Shaping a minibinder against the ribonuclease VapC

The target is VapC, a bacterial ribonuclease: MTYLLDTSVVAELRKGSRANPHLRAWFAALAPDAIVLSVLTIGEVRRGIERVRRRDPAAAKALDRWLRRLLVDHGDRIVGIDRQVAEEWGRLNVPDPLPVIDGLLAATATVHGLVLATRNVGDVARSGAEVVNPFEA

The starting design is a 63-residue helical minibinder: MSKEQKKKAEDFVKQSEKDLKGKSKKQIDNALTLYRTYYPGEVDISDEEFDKLLDRIRKKLNQ

The predicted pose of the binder on its target:
């Protein structure tokens, strides 16, 4: 089973030993090739790093190193928004639209046959995507 | 490493050993591969130092 992690999951995993214990247990059981990331999640992570940089440049440099490791290790498992995903996004936003990022993640998961791992299942509940909340048992 | 970094590193090692106790060698190897990618941010040490922490955990769990 292959998972698409959203930003809530990636941000929590960065906490390491202080991360949610259910998430840690779930994560420790995965094969390394079971994880896919979206370019959208990478963008949200970069945005967060730039926000940190404004008030704590040293912390931002540490986050830069972390993100660089992530990009290197997952380079062939980072998926973009192509025409197929964009069309699926269009389908799932009628009749009831989702927040744009959530809708694009759900569309990405559907097109690529992935399970969307998110803290906020309710935000994507109407998308038809398969979803798991690894923060709960 | 600073005193704060050393404490975070030891806490990380202890919690990781607890989280992975009783798992098979393959499960431990898989988890440590994922930890290498996702977990360095908490400890805020060099990649080389973090890889040494993971090797320590691997060795302890395989004994």
């Amino acid at each position: 089973m292959t998972y698409l992690l959203d930003t809530s999951v990636v941000a929590e995993l960065r906490k390491g030993s202080r991360a949610n214990p259910h998430l840690r247990a779930w994560f420790a059981a995965l094969a390394p090739d079971a994880i896919v990331l979206s370019v959208l999640t990478i963008g949200e992570v970069r945005r967060g790093i730039e926000r940190v940089r404004r008030r704590d440049p040293a912390a931002a440099k540490a986050l830069d190193r972390w993100l660089r490791r992530l990009l290197v290790d997952h380079g062939d498992r980072i998926v973009g928004i192509d025409r197929q995903v964009a069309e699926e996004w269009g389908r799932l936003n009628v009749p009831d639209p989702l927040p744009v990022i959530d809708g694009l993640l759900a569309a990405t998961a559907t097109v690529h046959g992935l399970v969307l791992a998110t803290r906020n299942v309710g935000d994507v509940a109407r998308s038809g995507a398969e979803v798991v909340n690894p923060f709960e048992a | 490493m600073s005193k704060e970094q050393k404490k975070k590193a030891e806490d990380f090692v202890k919690q990781s050993e607890k989280d992975l106790k009783g798992k098979s060698k393959k499960q431990i190897d898989n988890a440590l591969t994922l930890y290498r990618t996702y977990y360095p941010g908490e400890v805020d040490i060099s990649d080389e130092e973090f890889d040494k922490l993971l090797d320590r955990i691997r060795k302890k769990l395989n004994q």

The site has a greasy center, formed by the target's L13, F27, L30, P32 and L70, and a rim rich in arginine, including R14, R18, R24, R65 and R69. The binder lays its second helix across the center, where its L34, Y35, Y38 and Y39 gather around the target's F27. Acidic side chains on the binder reach out to the rim.

All structures and binding effects here come from computation, not from experiment. Each mutant is compared with the baseline, the best design up to that point. Mutations are always in the binder and come in pairs, so their separate effects can only be inferred.

The first mutant, L20H with Y38L, is computed to be strongly unfavorable. The binder's L20 only grazes the target's A28, but Y38 nestles among the target's L13, F27, I35 and L70 and hydrogen bonds to H74 and the W66 backbone. Leucine is shorter and has no hydroxyl, making Y38L the likelier culprit, though the mutant has no reliable pose to inspect.

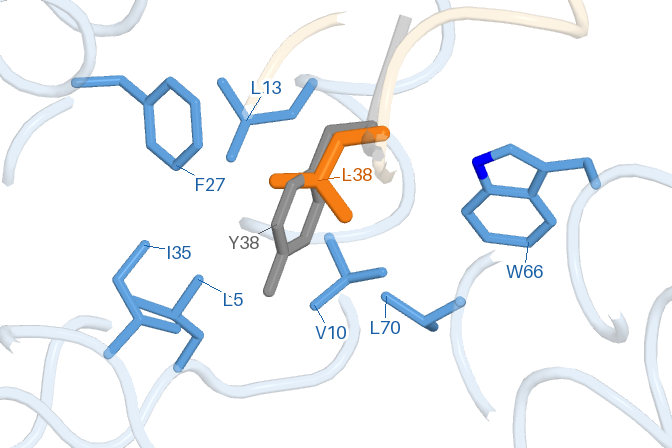
Y38L, with the old side chain in gray, the new one in orange and target residues including L13, F27, W66 and L70 in blue. The close-ups each come from a single predicted structure, whose polar contacts are dashed; the text counts only contacts that most of the models share.

Q15E with Q27T comes out as highly unfavorable in the computation. The binder's Q15 rests against the target's S17 and R24, while its Q27 hardly reaches A28. A glutamate near arginine sounds attractive, but no dependable pose emerges, and the old contacts do not explain the loss.

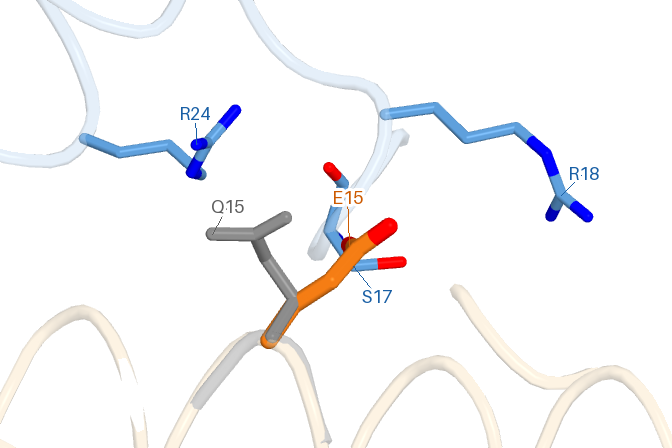
Q15E, laid onto the baseline pose, near the target's S17, R18 and R24.

Combining D19H and D51V is computed to be unfavorable. Both aspartates form salt bridges, D19 with the target's R24 and D51 with its R69. The mutant's placement is uncertain, but neither histidine nor valine offers the negative charge those arginines pair with.

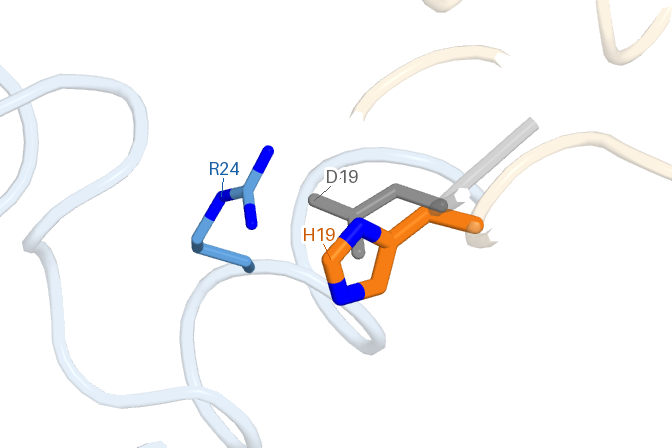
D19H beside the target's R24.

For R36K with P40Q, the computed effect is strongly favorable. The binder's R36 presses on the target's R69 and hydrogen bonds to it through the backbone, at the price of bringing two positive charges together. K36 stays near that charge but eases off the contact. Meanwhile, P40 only brushes the target's W66, whereas Q40 hydrogen bonds to R69. A better-suited neighborhood for that arginine may explain the gain, and proline's removal may also help the helix. Both mutations enter the baseline.

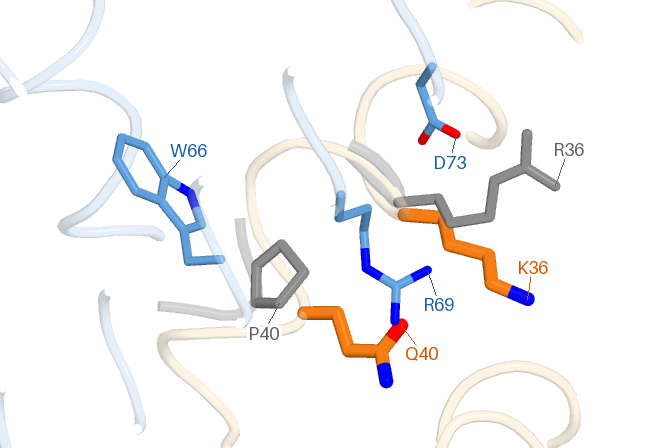
R36K and P40Q with the target's W66, R69 and D73.

Q15I plus N30D is computed to be very unfavorable. In the baseline, Q15 lies against the target's R24, and N30 against its A31 and P32. Isoleucine gives up a polar amide, and aspartate brings a charge to a nonpolar patch. Either could hurt, and the model cannot place the mutant with confidence.

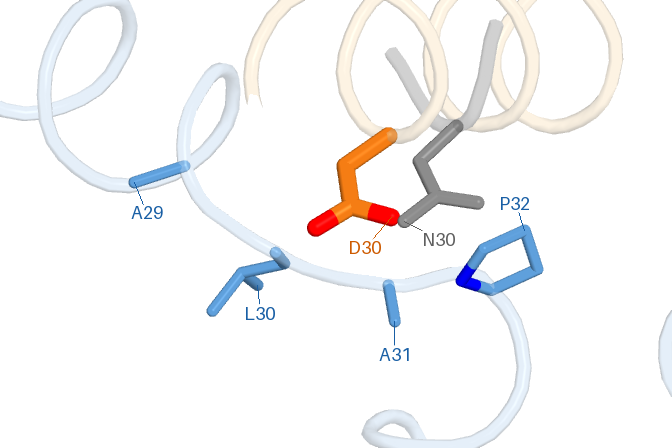
N30D, laid onto the baseline pose, by the target's A29, L30, A31 and P32.

The computation rates D19Q with D47Y as sharply unfavorable. These aspartates pair with the target's R24 and R69, respectively. Glutamine and tyrosine can hydrogen bond but cannot form salt bridges, which may be why no clear pose is found.

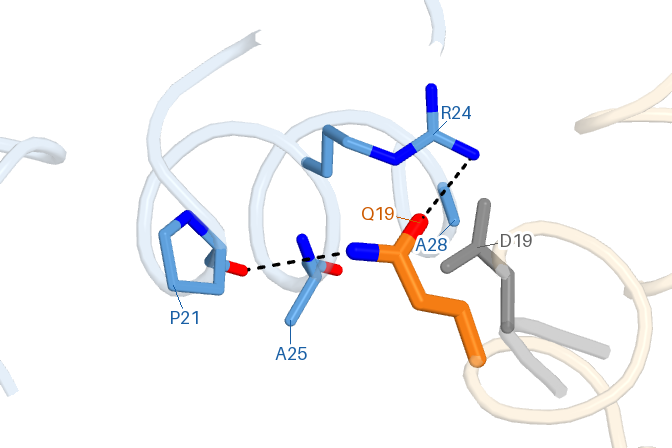
D19Q near the target's P21, R24, A25 and A28.

F12V and D47V together are computed to be unfavorable by a wide margin. The binder's F12 has a backbone hydrogen bond to the target's S17, and V12 scarcely touches that residue. V47 trades the salt bridge with the target's R69 for a glancing contact. The binder's E42 picks up hydrogen bonds to S17, but they apparently do not compensate.

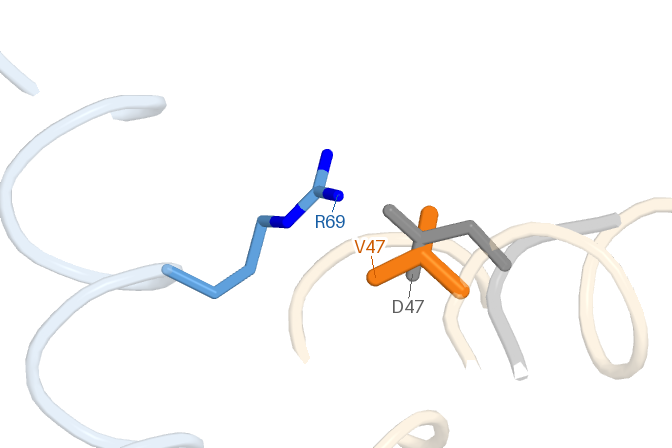
D47V next to the target's R69.

With Q15H and L20I, the computed result is heavily unfavorable, and the pose is unresolved. Histidine puts a rigid ring where the flexible Q15 meets the target's R24. L20 has almost no contact with the target, so any cost there may come from fitting a beta-branched residue into the binder's first helix.

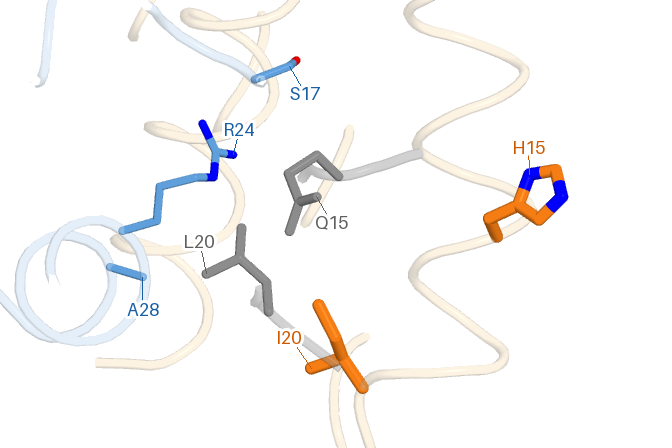
Q15H and L20I, laid onto the baseline pose, with the target's S17, R24 and A28.

F12N with D47L is computed to be unfavorable. N12 sits against the target's S17 and hydrogen bonds to its backbone, and L47 leans on the target's R65 and R69. However, the salt bridge from position 47 disappears, as does the hydrogen bond from the binder's Q40 to R69. The binder's D51 now pairs with that arginine, perhaps softening the loss.

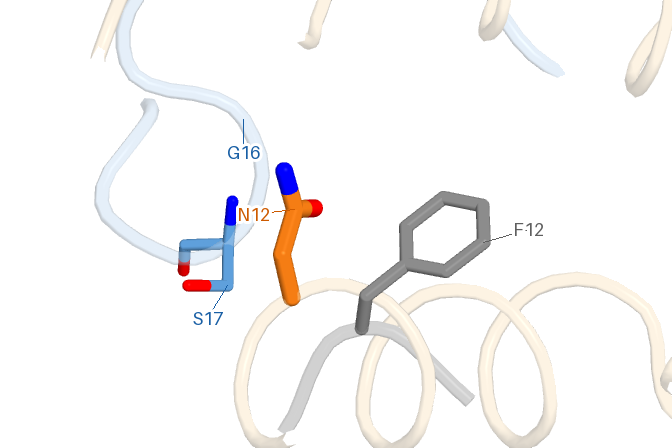
F12N beside the target's G16 and S17.

The pairing of K23F and E42D is computed to be favorable. K23, in a binder loop, has no lasting contact with the target, while F23 settles onto the small, nonpolar A28. At position 42, glutamate forms a salt bridge with the target's R18. The shorter aspartate pairs with both R14 and R18 and fits against K15 and G16. Either change could supply the gain, which comes even though the binder's K8 now lies near the like-charged R18. Both are kept in the new baseline.

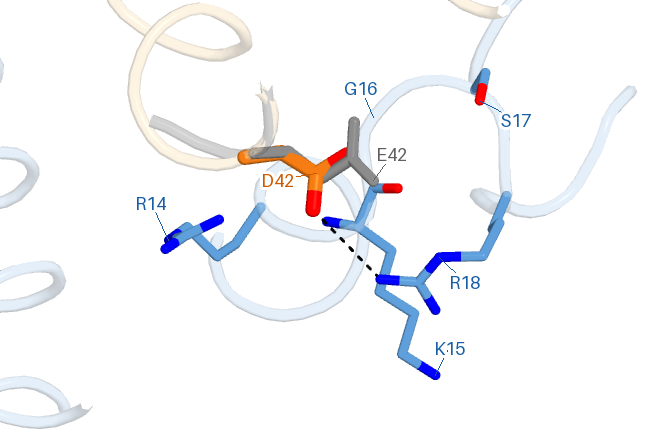
E42D at the target loop running from R14 to R18.

F12M with A31G proves strongly unfavorable in the computation, leaving no trustworthy pose. The binder's A31 touches the target's A28, and glycine both removes that methyl group and tends to loosen a helix. F12 now only skims the target's S17, so its ring may matter more to the binder's own fold.

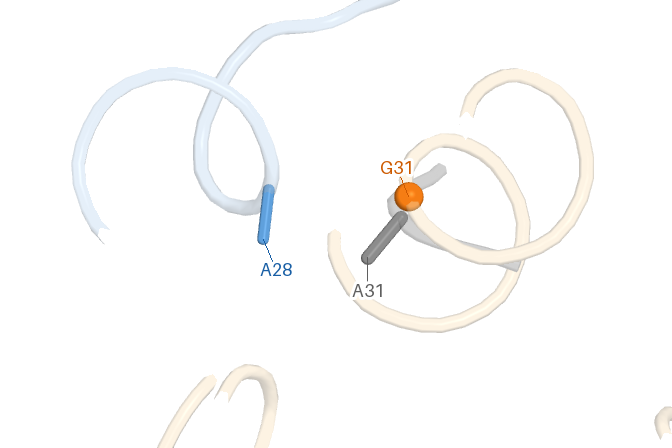
A31G opposite the target's A28.

A large unfavorable effect is computed for L20Y with A31H. Both put rings near the target's A28, which L20 grazes and A31 rests on. Without a firm pose, crowding is only a guess, but the results with glycine and histidine would both fit a spot sized for alanine.

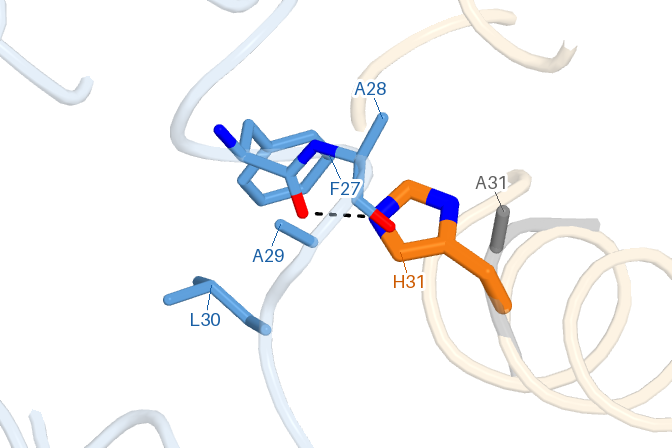
A31H near the target's F27, A28, A29 and L30.

D42E with D47M is computed to be markedly unfavorable. The restored glutamate hydrogen bonds to the target's S17 but lacks aspartate's salt bridges to R14 and R18. M47 still touches the target's R69, with no charge to offer it. Losing ion pairs on two sides of the site is the likely cost.

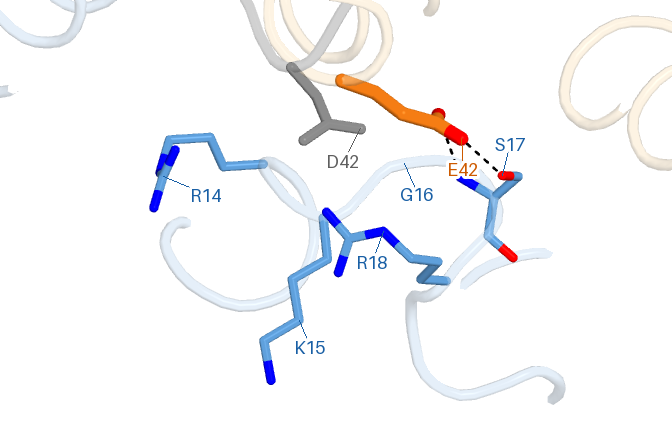
D42E with the target's R14, K15, G16, S17 and R18.

For L34I with D42F, the computation returns a very unfavorable result. I34 keeps leucine's contacts with the target's F27, L30, P32 and I35. F42 merely lies against the target's R14, giving up both salt bridges. The contacts point to position 42, although isoleucine could carry a hidden cost in the helix.

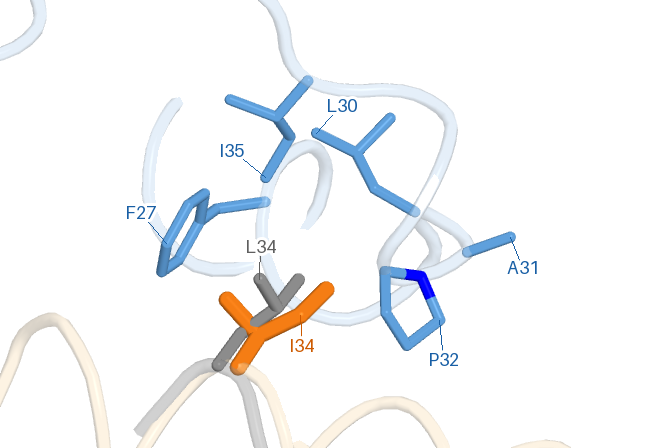
L34I among the target's F27, L30, A31, P32 and I35.

D19E and F23I are together computed to be highly unfavorable. The binder shifts on the target, and neither new side chain holds a stable contact, so the salt bridge to the target's R24 and the packing on its A28 both vanish. Glutamate preserves the charge, which suggests that reach matters too, unless the loss of the F23 ring drives the shift.

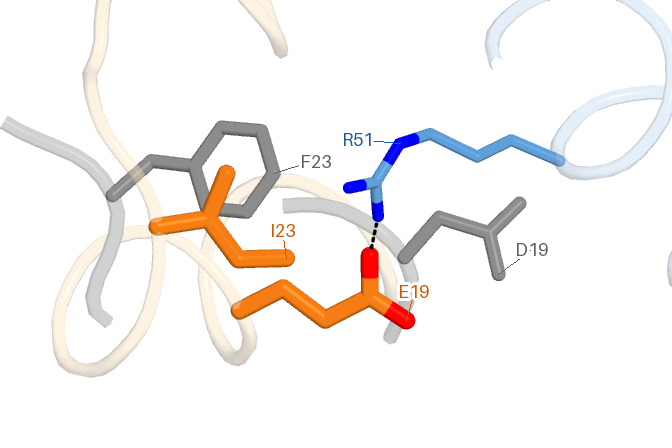
D19E and F23I, with the old binder laid onto the new pose and the target's R51 drawn.

Y35M with T37A is computed to be deeply unfavorable. The binder's Y35 covers the target's F27 and A28, while T37 touches L70 and hydrogen bonds to D73. The mutant has no convincing pose, plausibly because it sheds both an aromatic face and a hydroxyl from the central helix.

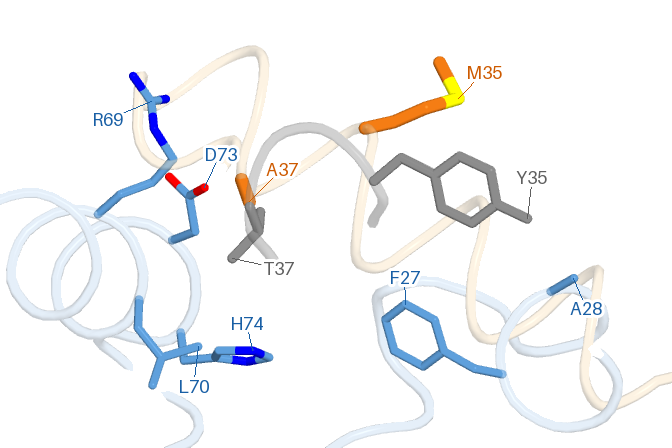
T37A and Y35M, laid onto the baseline pose, with target residues including F27, A28, L70 and D73.

The computed outcome for D19H with F23Q is strongly unfavorable. Histidine removes the charge facing the target's R24, and glutamine puts a polar group where a ring meets the target's A28. Both look like poorer matches, though the binding geometry is left uncertain.

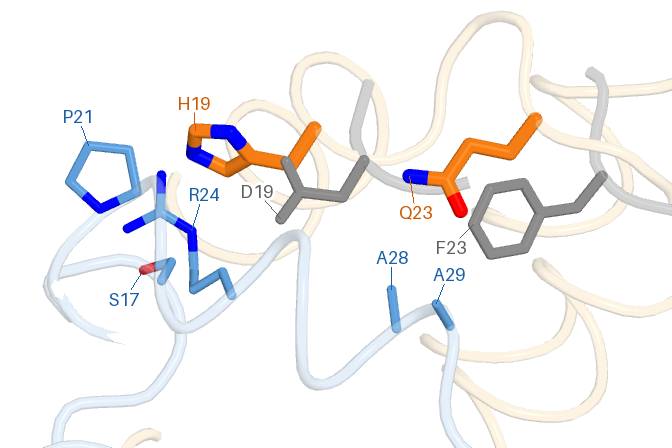
D19H and F23Q near target residues including R24 and A28.

D11P plus Y35M is computed to be severely unfavorable, again without a reliable pose. The binder's D11 has little contact with the target's S17, but proline can disrupt the first helix. Methionine, for its part, cannot reproduce the flat ring that Y35 lays on the target's F27.

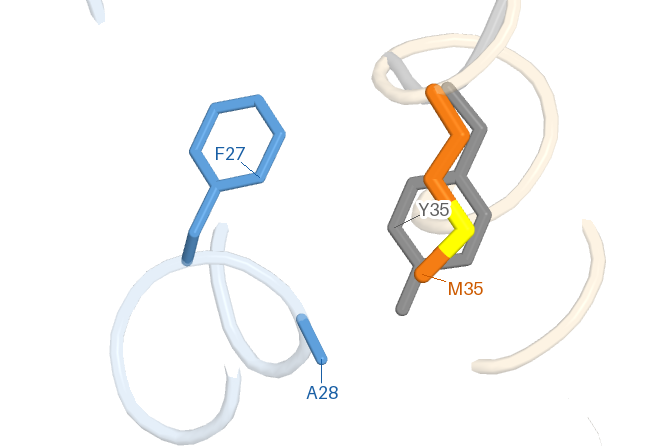
Y35M, laid onto the baseline pose, by the target's F27 and A28.

Y38H with Y39W is, by computation, unfavorable to a large degree. H38 retains the hydrogen bonds to the target's W66 and H74 and most of the packing. W39 touches only the target's G16, losing tyrosine's contacts with L13 and F27, and the binder's D42 comes away from the target's K15 and G16. Tryptophan may be too bulky here, and histidine too small or polar for its greasy surroundings.

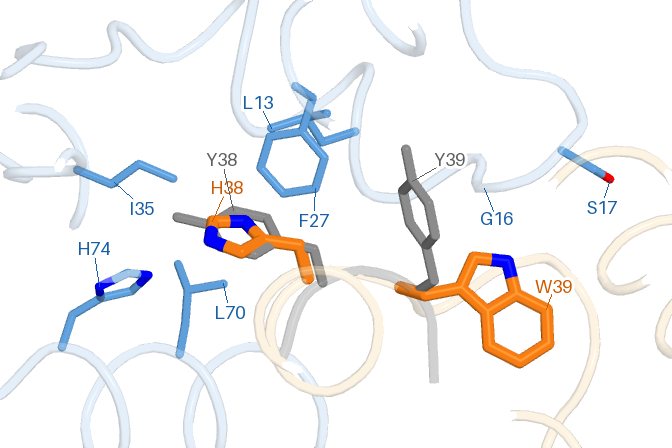
Y38H and Y39W with target residues including L13, G16, F27, L70 and H74.

The best design carries K23F, R36K, P40Q and E42D. It is computed to be far more favorable than the start, with a confidently predicted interface: MSKEQKKKAEDFVKQSEKDLKGFSKKQIDNALTLYKTYYQGDVDISDEEFDKLLDRIRKKLNQ

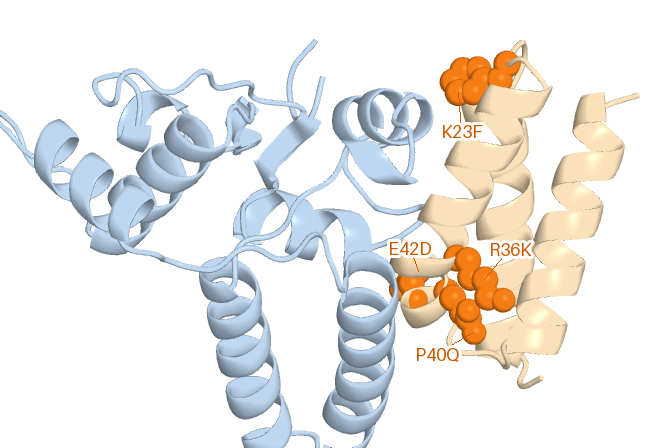
The final complex, with the target in pale blue, the binder in pale orange and the changed side chains as orange spheres.

The predictions favor a binder whose second helix covers the target's hydrophobic center, with leucine at 34, tyrosines at 35, 38 and 39, and threonine at 37 to meet the target's D73. Beside the target's A28, they favor a small alanine at binder position 31 and a phenylalanine at 23.

Around the rim, the preferred binder has aspartates at 19, 42 and 47, facing the target's R24, its R14 and R18, and its R69, respectively, plus an untested D44 that pairs with R65. Glutamine at 40 with lysine at 36 suits the target's R69. The changes to avoid, on these paired results, are neutralizing or lengthening the aspartates, replacing the central tyrosines, and disturbing the binder's F12, Q15 or L20, where every mutant tried is computed to be unfavorable despite their modest contact with the target.